Side-chain recognition in a nanobody designed against a DUF5615 protein

Target, a DUF5615 domain-containing protein from Bacteroidota: MKILLDENLPVKLKFNLTEFDTYTVRDMSWNSYKNGALLKAAVENEFICFITSDKNIQFQHKLSELNLSFIILNIKLLKWEYIEPLVEKLKETIKTAEIGKIYSIHN

Starting binder, a 115-residue nanobody: QVQLVESGGGLVQAGGSLRLSCAASGFTYPIDFGAWYRQAPGKEREWVAAILIDGGPTKYADSVKGRFTISRDNAKNTVYLQMNSLKPEDTAVYYCYVYSRRHYWGQGTQVTVSA

This is the structural model for those sequences.
Amino acid sequence: MKILLDENLPVKLKFNLTEFDTYTVRDMSWNSYKNGALLKAAVENEFICFITSDKNIQFQHKLSELNLSFIILNIKLLKWEYIEPLVEKLKETIKTAEIGKIYSIHN
Amino acid sequence: QVQLVESGGGLVQAGGSLRLSCAASGFTYPIDFGAWYRQAPGKEREWVAAILIDGGPTKYADSVKGRFTISRDNAKNTVYLQMNSLKPEDTAVYYCYVYSRRHYWGQGTQVTVSA
Repeated sequence: MKILLDENLPVKLKFNLTEFDTYTVRDMSWNSYKNGALLKAAVENEFICFITSDKNIQFQHKLSELNLSFIILNIKLLKWEYIEPLVEKLKETIKTAEIGKIYSIHN
Repeated sequence: QVQLVESGGGLVQAGGSLRLSCAASGFTYPIDFGAWYRQAPGKEREWVAAILIDGGPTKYADSVKGRFTISRDNAKNTVYLQMNSLKPEDTAVYYCYVYSRRHYWGQGTQVTVSA
């Protein structure tokens, strides 16, 4: 399962996802890509899941038309202490996520 | 300029031990975590173990839990994999992995476990 992590997510999240084939936007050198260019690049490079804390992504794009699943981390602050409690639910969601669907993970 | 040099691979009998080393050099940013992956012939590369830079949390694949220990030496910028109770199924090329703002991969070292 090839997973793309949005750029601003904490490194400890990547550490906790080492069992998946996980790349950051920076690993791919896509950190300058905007809006749809990033998602298009993800699809073209065979990513199947995009993980972000940007809640607005679901309203700015026609996500159901892309060959990706989307997981939105619904957190108060972009900090490890708010992400850590979500890690096990995140891993389960990754394993069952369907292409073209959006999942929101919260406490 | 960034280099990861693996060593310690080789041929060993089942039940034996090997210690892999991965010496890291040329990094301008702190290393966040290290890991080991392996790839057997005809198989996809799989994760084996990972360790955070502070020497705290470690993680292991189920297939190696209790047999393998990942560790690090901060003074030498080196990540280790102690492999005990080796099985023929552990035969693979072992790759060092380091994360420092992005991923970096070593070139791999062969481990062969004979029955």

The site combined a largely helical stretch of the target, from V11 to E19, with the region from D21 to D27. Binder CDR1 and CDR2 gathered around target F15, framework W47 lay against target T18 and E19, and CDR3 spanned target V11, K14 and Y23 to D27. Numbering is sequential along each chain, not by an antibody scheme.

All structures and binding effects were computed, and none was tested experimentally. Each variant carried binder mutations and was compared with the parent sequence, the best design up to that point.

1. With F to P at position 33, Y to F at 97 and R to S at 102, predicted affinity fell sharply. No reliable complex emerged. In CDR1, F33 had covered target V11, K14, F15 and T18, a span too wide for proline. In CDR3, Y97 lost the hydroxyl that bonded to target K14, while R102 had only grazed the target. These effects could not be separated.

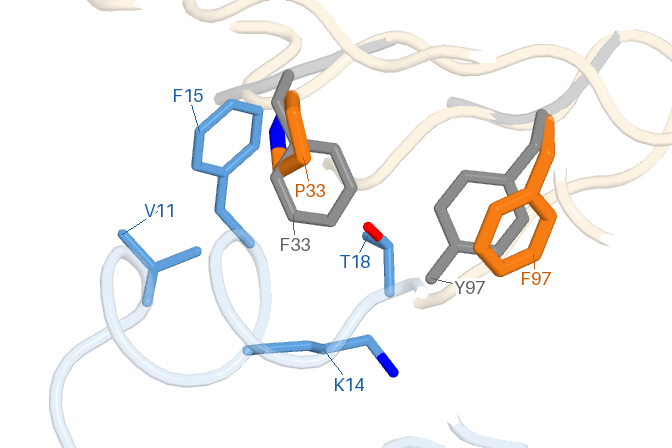
F to P at 33 and Y to F at 97, overlaid on the parent pose near target V11, K14, F15 and T18, with old side chains gray, new ones orange and target residues blue. Dashes in these pictures mark polar contacts in a single prediction; only those that persist from model to model count as bonds in the text.

2. Relative to the parent sequence, D to F at position 32 made the modeled interaction much weaker. Both CDR1 side chains touched target V11, but binder K59 lost its hydrogen bond to target T18 and its salt bridge to E19. The bulky ring may have shifted the binder, despite having a hydrophobic neighbor.

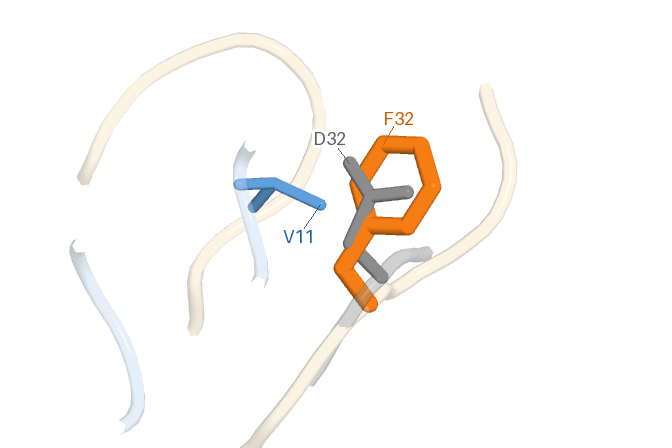
D to F at 32 beside target V11.

3. Computationally, the variant with K to V at position 59 and R to H at 102 bound far less favorably. Its placement was uncertain. K59, in CDR2, had hydrogen-bonded to target T18 and the backbone of F15 and N16, and paired with E19. Short, nonpolar valine can do none of this, making it a likelier cause than the peripheral mutation at 102.

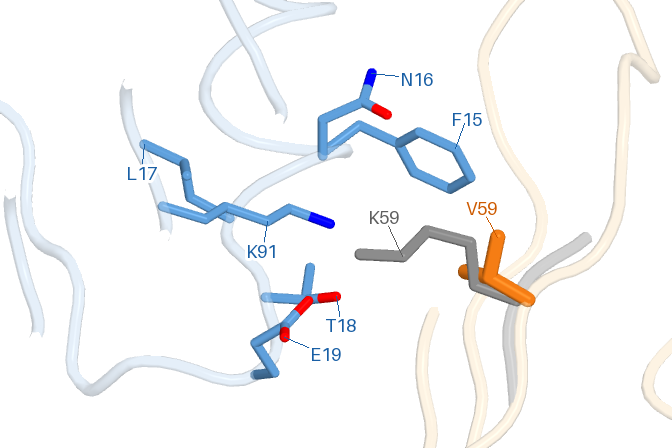
K to V at 59, overlaid on the parent pose near target F15, N16, T18 and E19.

4. Owing to F to Y at position 33, L to E at 52 and Y to W at 99, the predicted complex weakened greatly. No dependable arrangement was found. Binder F33 and L52 had both rested against target F15, where a hydroxyl or charge could be costly to bury. Tryptophan may also have crowded the space Y99 occupied beside target V11 and K14.

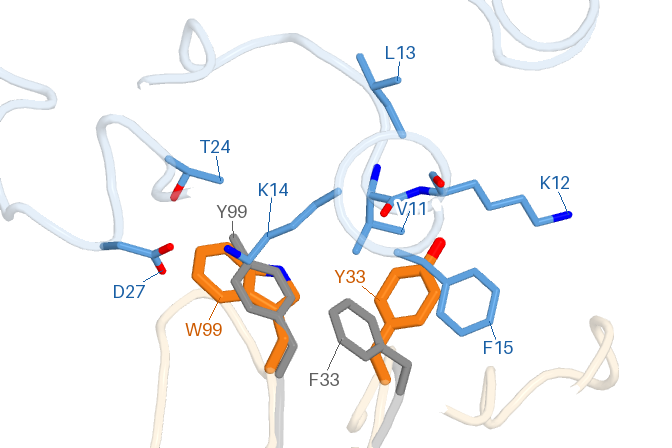
F to Y at 33 and Y to W at 99, overlaid on the parent pose near target V11, K14, F15 and T24.

5. L to Q at position 52 with R to A at 101 gave a worse predicted binder. Glutamine still met target F15, though with a more polar surface. Alanine removed a positive charge near target R26 but also most of the contact with it, and binder K59 lost its salt bridge. Any relief of repulsion was apparently outweighed.

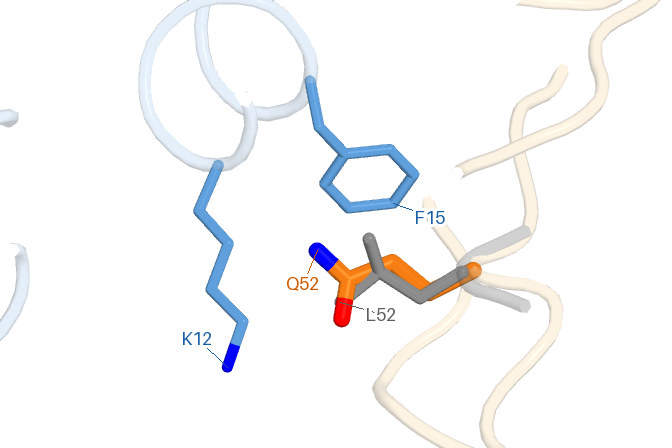
L to Q at 52 beside target K12 and F15.

6. The variant bearing F to L at position 33 and L to R at 52 was predicted to engage the target far less tightly. It had no well-defined binding mode. Leucine lacks the broad face that F33 offered target F15 and its neighbors, while arginine brought charge to a nonpolar contact near target K12. Either could have contributed.

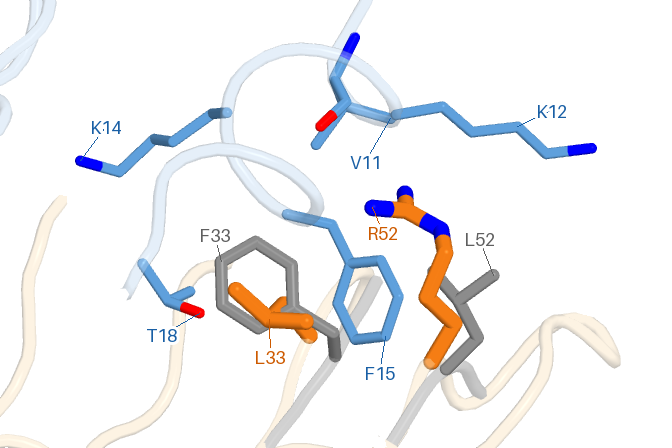
F to L at 33 and L to R at 52, overlaid on the parent pose near target V11, K12, K14 and F15.

7. When the binder carried G to M at position 34 and H to Q at 103, its computed affinity fell. Position 34 made no consistent target contact in either form, though replacing glycine could have strained CDR1. In CDR3, glutamine still touched target D27 but lost histidine's backbone hydrogen bond to it and the contact with target Y23.

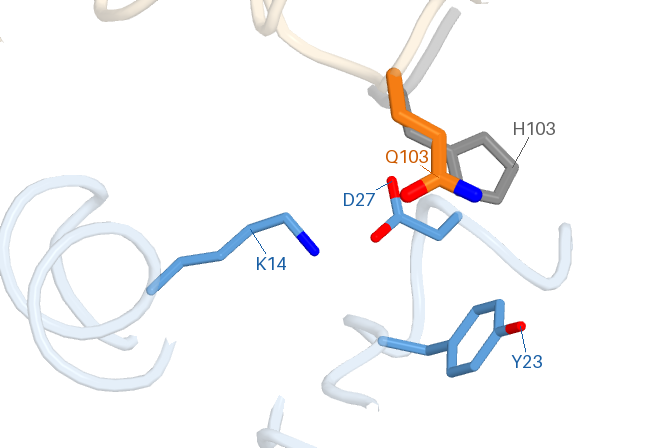
H to Q at 103 beside target K14, Y23 and D27.

8. Compared with the parent sequence, F to S at position 33 made the predicted interaction far weaker. The binder could no longer be placed reliably. This lone mutation isolated the importance of F33: small, polar serine presumably left target V11, F15 and the hydrocarbon portion of K14 without their shared partner.

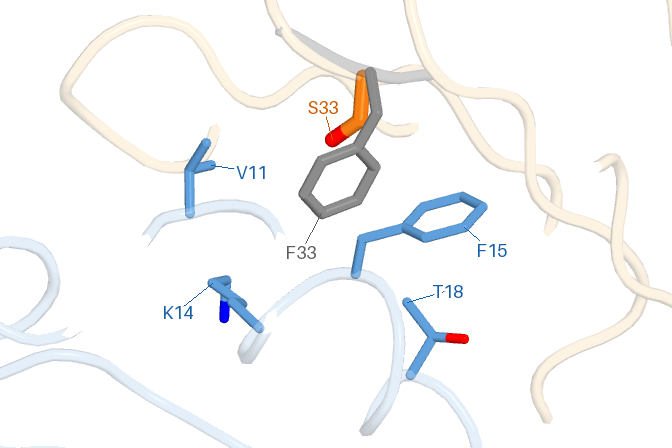
F to S at 33, overlaid on the parent pose near target V11, K14, F15 and T18.

9. In the calculations, F to Q at position 33, P to A at 57 and Y to F at 99 together made binding far less favorable. No convincing complex formed. P57 had merely brushed target F15, and phenylalanine at 99 kept a ring while giving up the hydroxyl bonded to target T24. The renewed loss of F33 could have masked either effect.

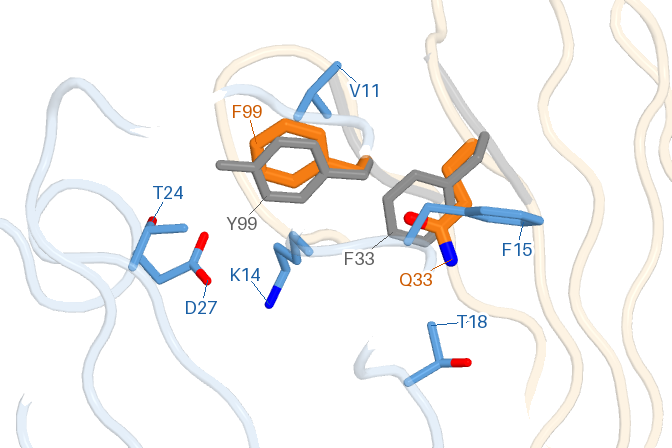
Y to F at 99 and F to Q at 33, overlaid on the parent pose near target V11, K14, F15 and T24.

10. With G to M at position 34, Y to H at 99 and H to Q at 103, the modeled complex weakened. M34 again lacked stable target contacts. H99 stayed against target V11 and K14 but lost the bond to T24. Q103 kept histidine's contacts and added a hydrogen bond to target K14, yet binder K59 lost its links to target T18 and E19. A local gain thus accompanied losses elsewhere.

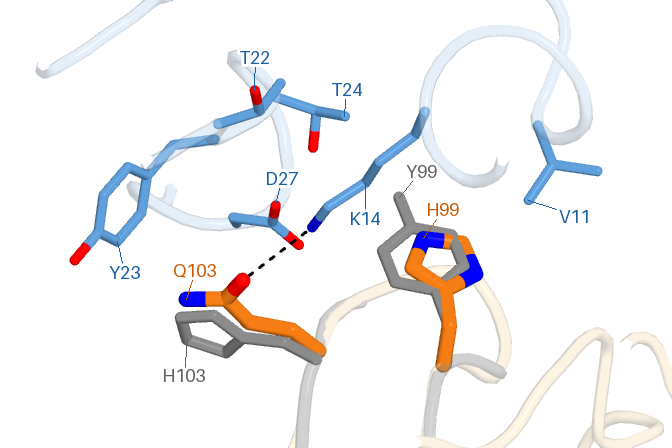
H to Q at 103 and Y to H at 99 beside target K14, Y23, T24 and D27.

11. I to L at position 51 with Y to A at 99 yielded a much poorer predicted binder. Its position on the target was unresolved. I51 had made only glancing contact with target F15, so the likelier cause was removal of the ring at 99, which had covered target V11 and K14.

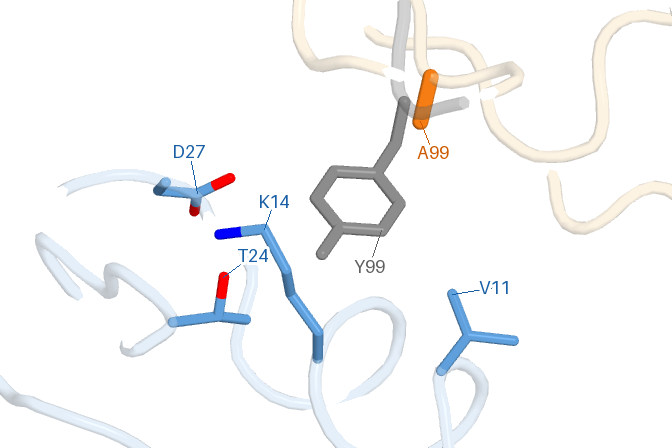
Y to A at 99, overlaid on the parent pose near target V11, K14, T24 and D27.

12. The variant bearing Y to K at position 97 and Y to M at 99 was expected to bind far less tightly. No trustworthy complex was obtained. Lysine replaced a hydrogen-bond partner of target K14 with a like charge, and flexible methionine replaced the flat ring against target V11 and K14. Both were plausible liabilities.

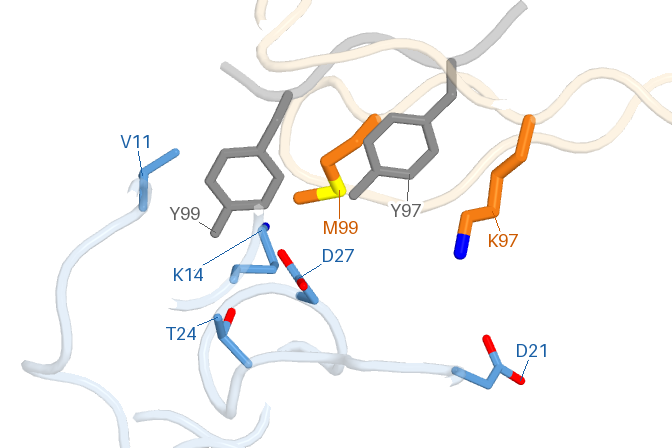
Y to M at 99 and Y to K at 97 near target V11, K14, D21 and T24.

13. With P to L at position 57 and Y to F at 99, predicted affinity rose. In CDR2, leucine made firm contact with target F15, which proline had scarcely reached. F99 still covered target V11 and K14 and traded the hydrogen bond to T24 for nonpolar contact, showing that the hydroxyl was dispensable here. Neither mutation could be credited alone, and both entered the parent sequence.

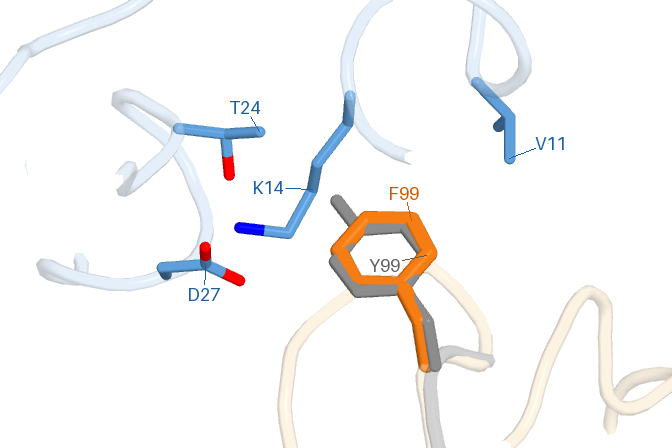
Y to F at 99 beside target V11, K14, T24 and D27.

14. Relative to this new parent sequence, K to R at position 59 made the computed interaction stronger. Arginine restored the salt bridge to target E19, which the parent lacked, and kept the bonds to T18 and the F15 backbone. It lay against target N16 instead of bonding to its backbone, while binder W47 gained a hydrogen bond to target T18. The longer, forked side chain probably bridged these partners more easily, despite the nearby positive charge of target K91. The mutation was kept.

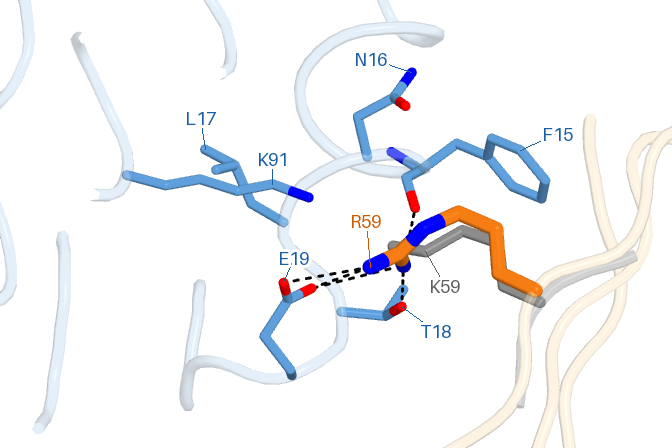
K to R at 59 beside target F15, N16, T18, E19 and K91.

15. Computationally, the variant with I to F at position 53, R to I at 102 and H to Q at 103 bound more favorably. Position 53 had no persistent target contact before or after. I102 removed a positive charge beside target R26 and extended contact to D27. Q103 lost contact with target Y23 but kept the backbone bond to D27 and hydrogen-bonded to K14. Framework Y37 also gained a bond to the target T18 backbone. All three mutations were carried forward. Q103 had previously appeared only alongside M34, so its own contribution remained unknown.

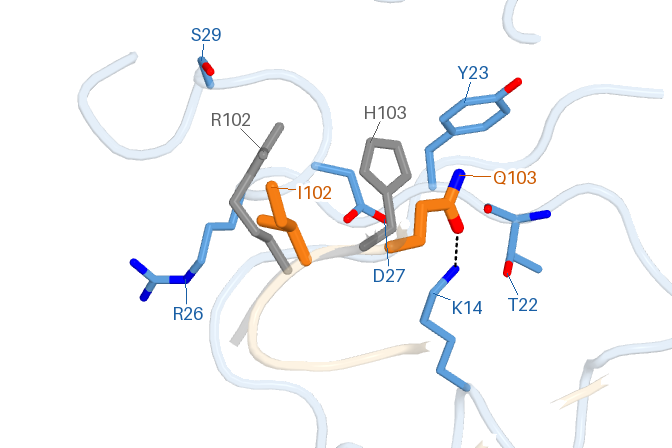
H to Q at 103 and R to I at 102 beside target K14, Y23, R26 and D27.

16. Owing to L to Y at position 57 and F to W at 99, the predicted complex weakened. Tyrosine only skimmed target F15, and tryptophan kept target V11 and K14 but lost T24. New contacts from binder A50 to target T18 and binder Q103 to target Y23 did not compensate. The larger side chains apparently fitted less closely.

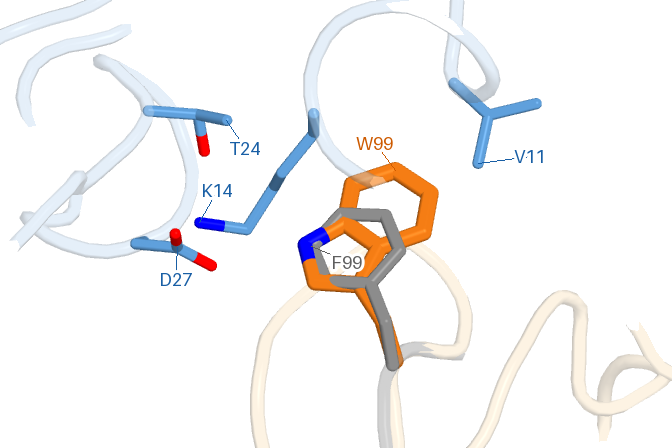
F to W at 99 beside target V11, K14, T24 and D27.

17. A to L at position 50 with Q to E at 103 produced a far worse predicted binder. No clear binding mode remained. A50, in CDR2, had sat against target F15, perhaps with little room for leucine. Glutamate might have paired with target K14, but it also put negative charge beside target D27.

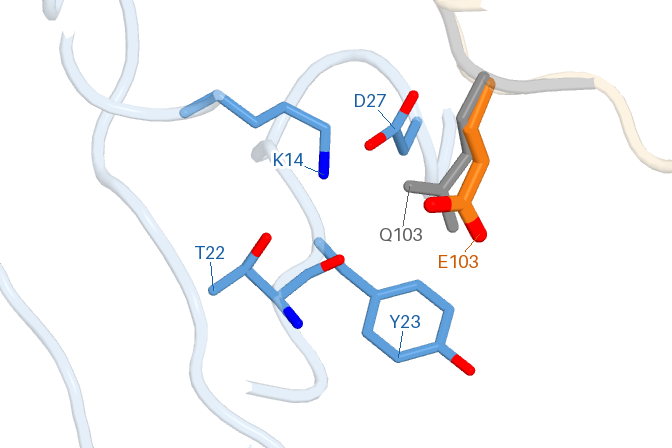
Q to E at 103, overlaid on the parent pose near target K14, Y23 and D27.

18. The variant bearing R to L at position 59 was predicted to engage the target much less tightly. It did not dock reliably. Leucine can neither hydrogen-bond through its side chain to target F15 and T18 nor pair with E19. This single mutation supported the inference from variant 3 that hydrophobic contact was insufficient here.

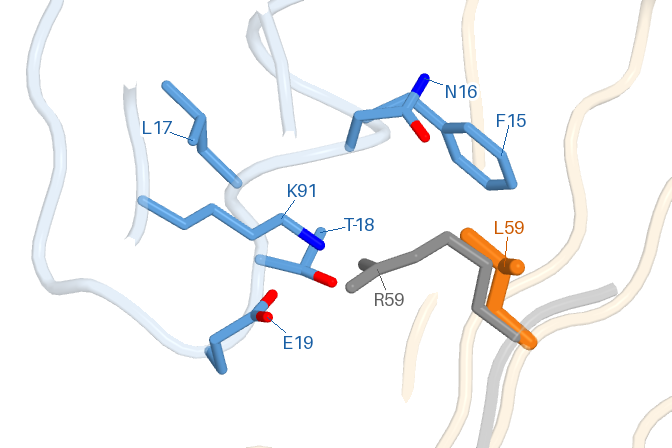
R to L at 59, overlaid on the parent pose near target F15, N16, T18 and E19.

19. When the binder carried I to Y at position 102, its modeled affinity fell. Tyrosine remained against target R26 but lost D27. Compact, branched isoleucine seemed to fit this edge of the site better than a long ring.

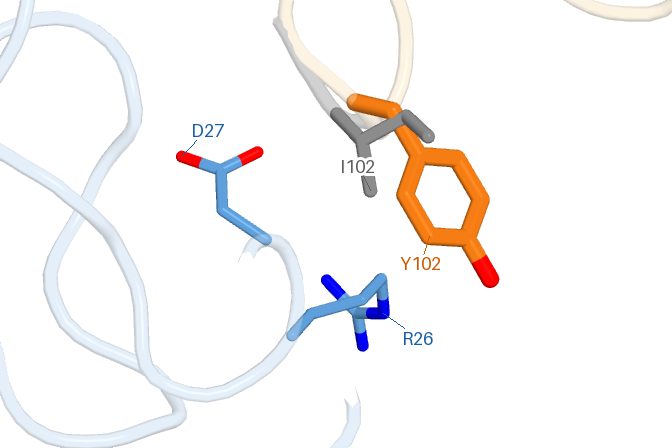
I to Y at 102 beside target R26 and D27.

Variant 15 was the best design overall, with a confidently modeled interface and far better predicted binding than the start. It carried F53, L57, R59, F99, I102 and Q103.

Final binder: QVQLVESGGGLVQAGGSLRLSCAASGFTYPIDFGAWYRQAPGKEREWVAAILFDGGLTRYADSVKGRFTISRDNAKNTVYLQMNSLKPEDTAVYYCYVFSRIQYWGQGTQVTVSA

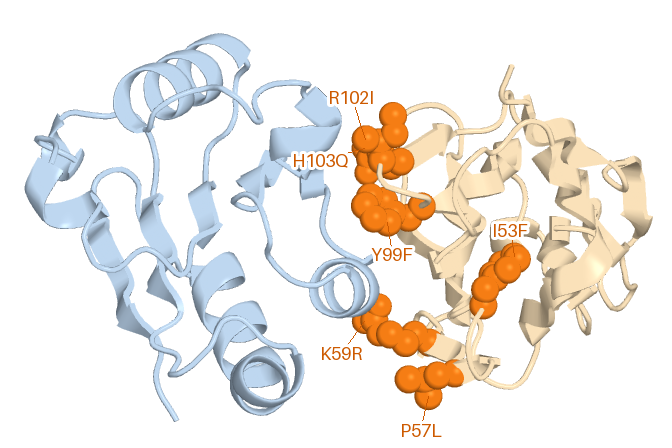
The whole final complex, with the target pale blue, the binder pale orange and side chains that differ from the start shown as orange spheres.

The predictions favored a close-fitting nonpolar surface around target V11 and F15. Binder F33 was central, supported by small A50, aliphatic L52 and L57, and F99, whose ring reached target K14 and T24. Beside this surface they favored a long, positive hydrogen-bond donor at binder position 59, preferably arginine, facing the target F15 backbone, T18 and E19. Framework Y37 and W47 added bonds to target T18. In CDR3, the best model had neutral polar partners for target K14 at positions 97 and 103, and compact isoleucine at 102 against target R26 and D27.

The predictions most directly disfavored serine at binder position 33, leucine at 59, phenylalanine at 32 and tyrosine at 102. Evidence from combined mutations also argued, less firmly, against other replacements of F33, polar or charged residues at 52, methionine at 34, extra bulk at 50, tyrosine at 57, tryptophan or a nonaromatic residue at 99, and charge at 97 or 103.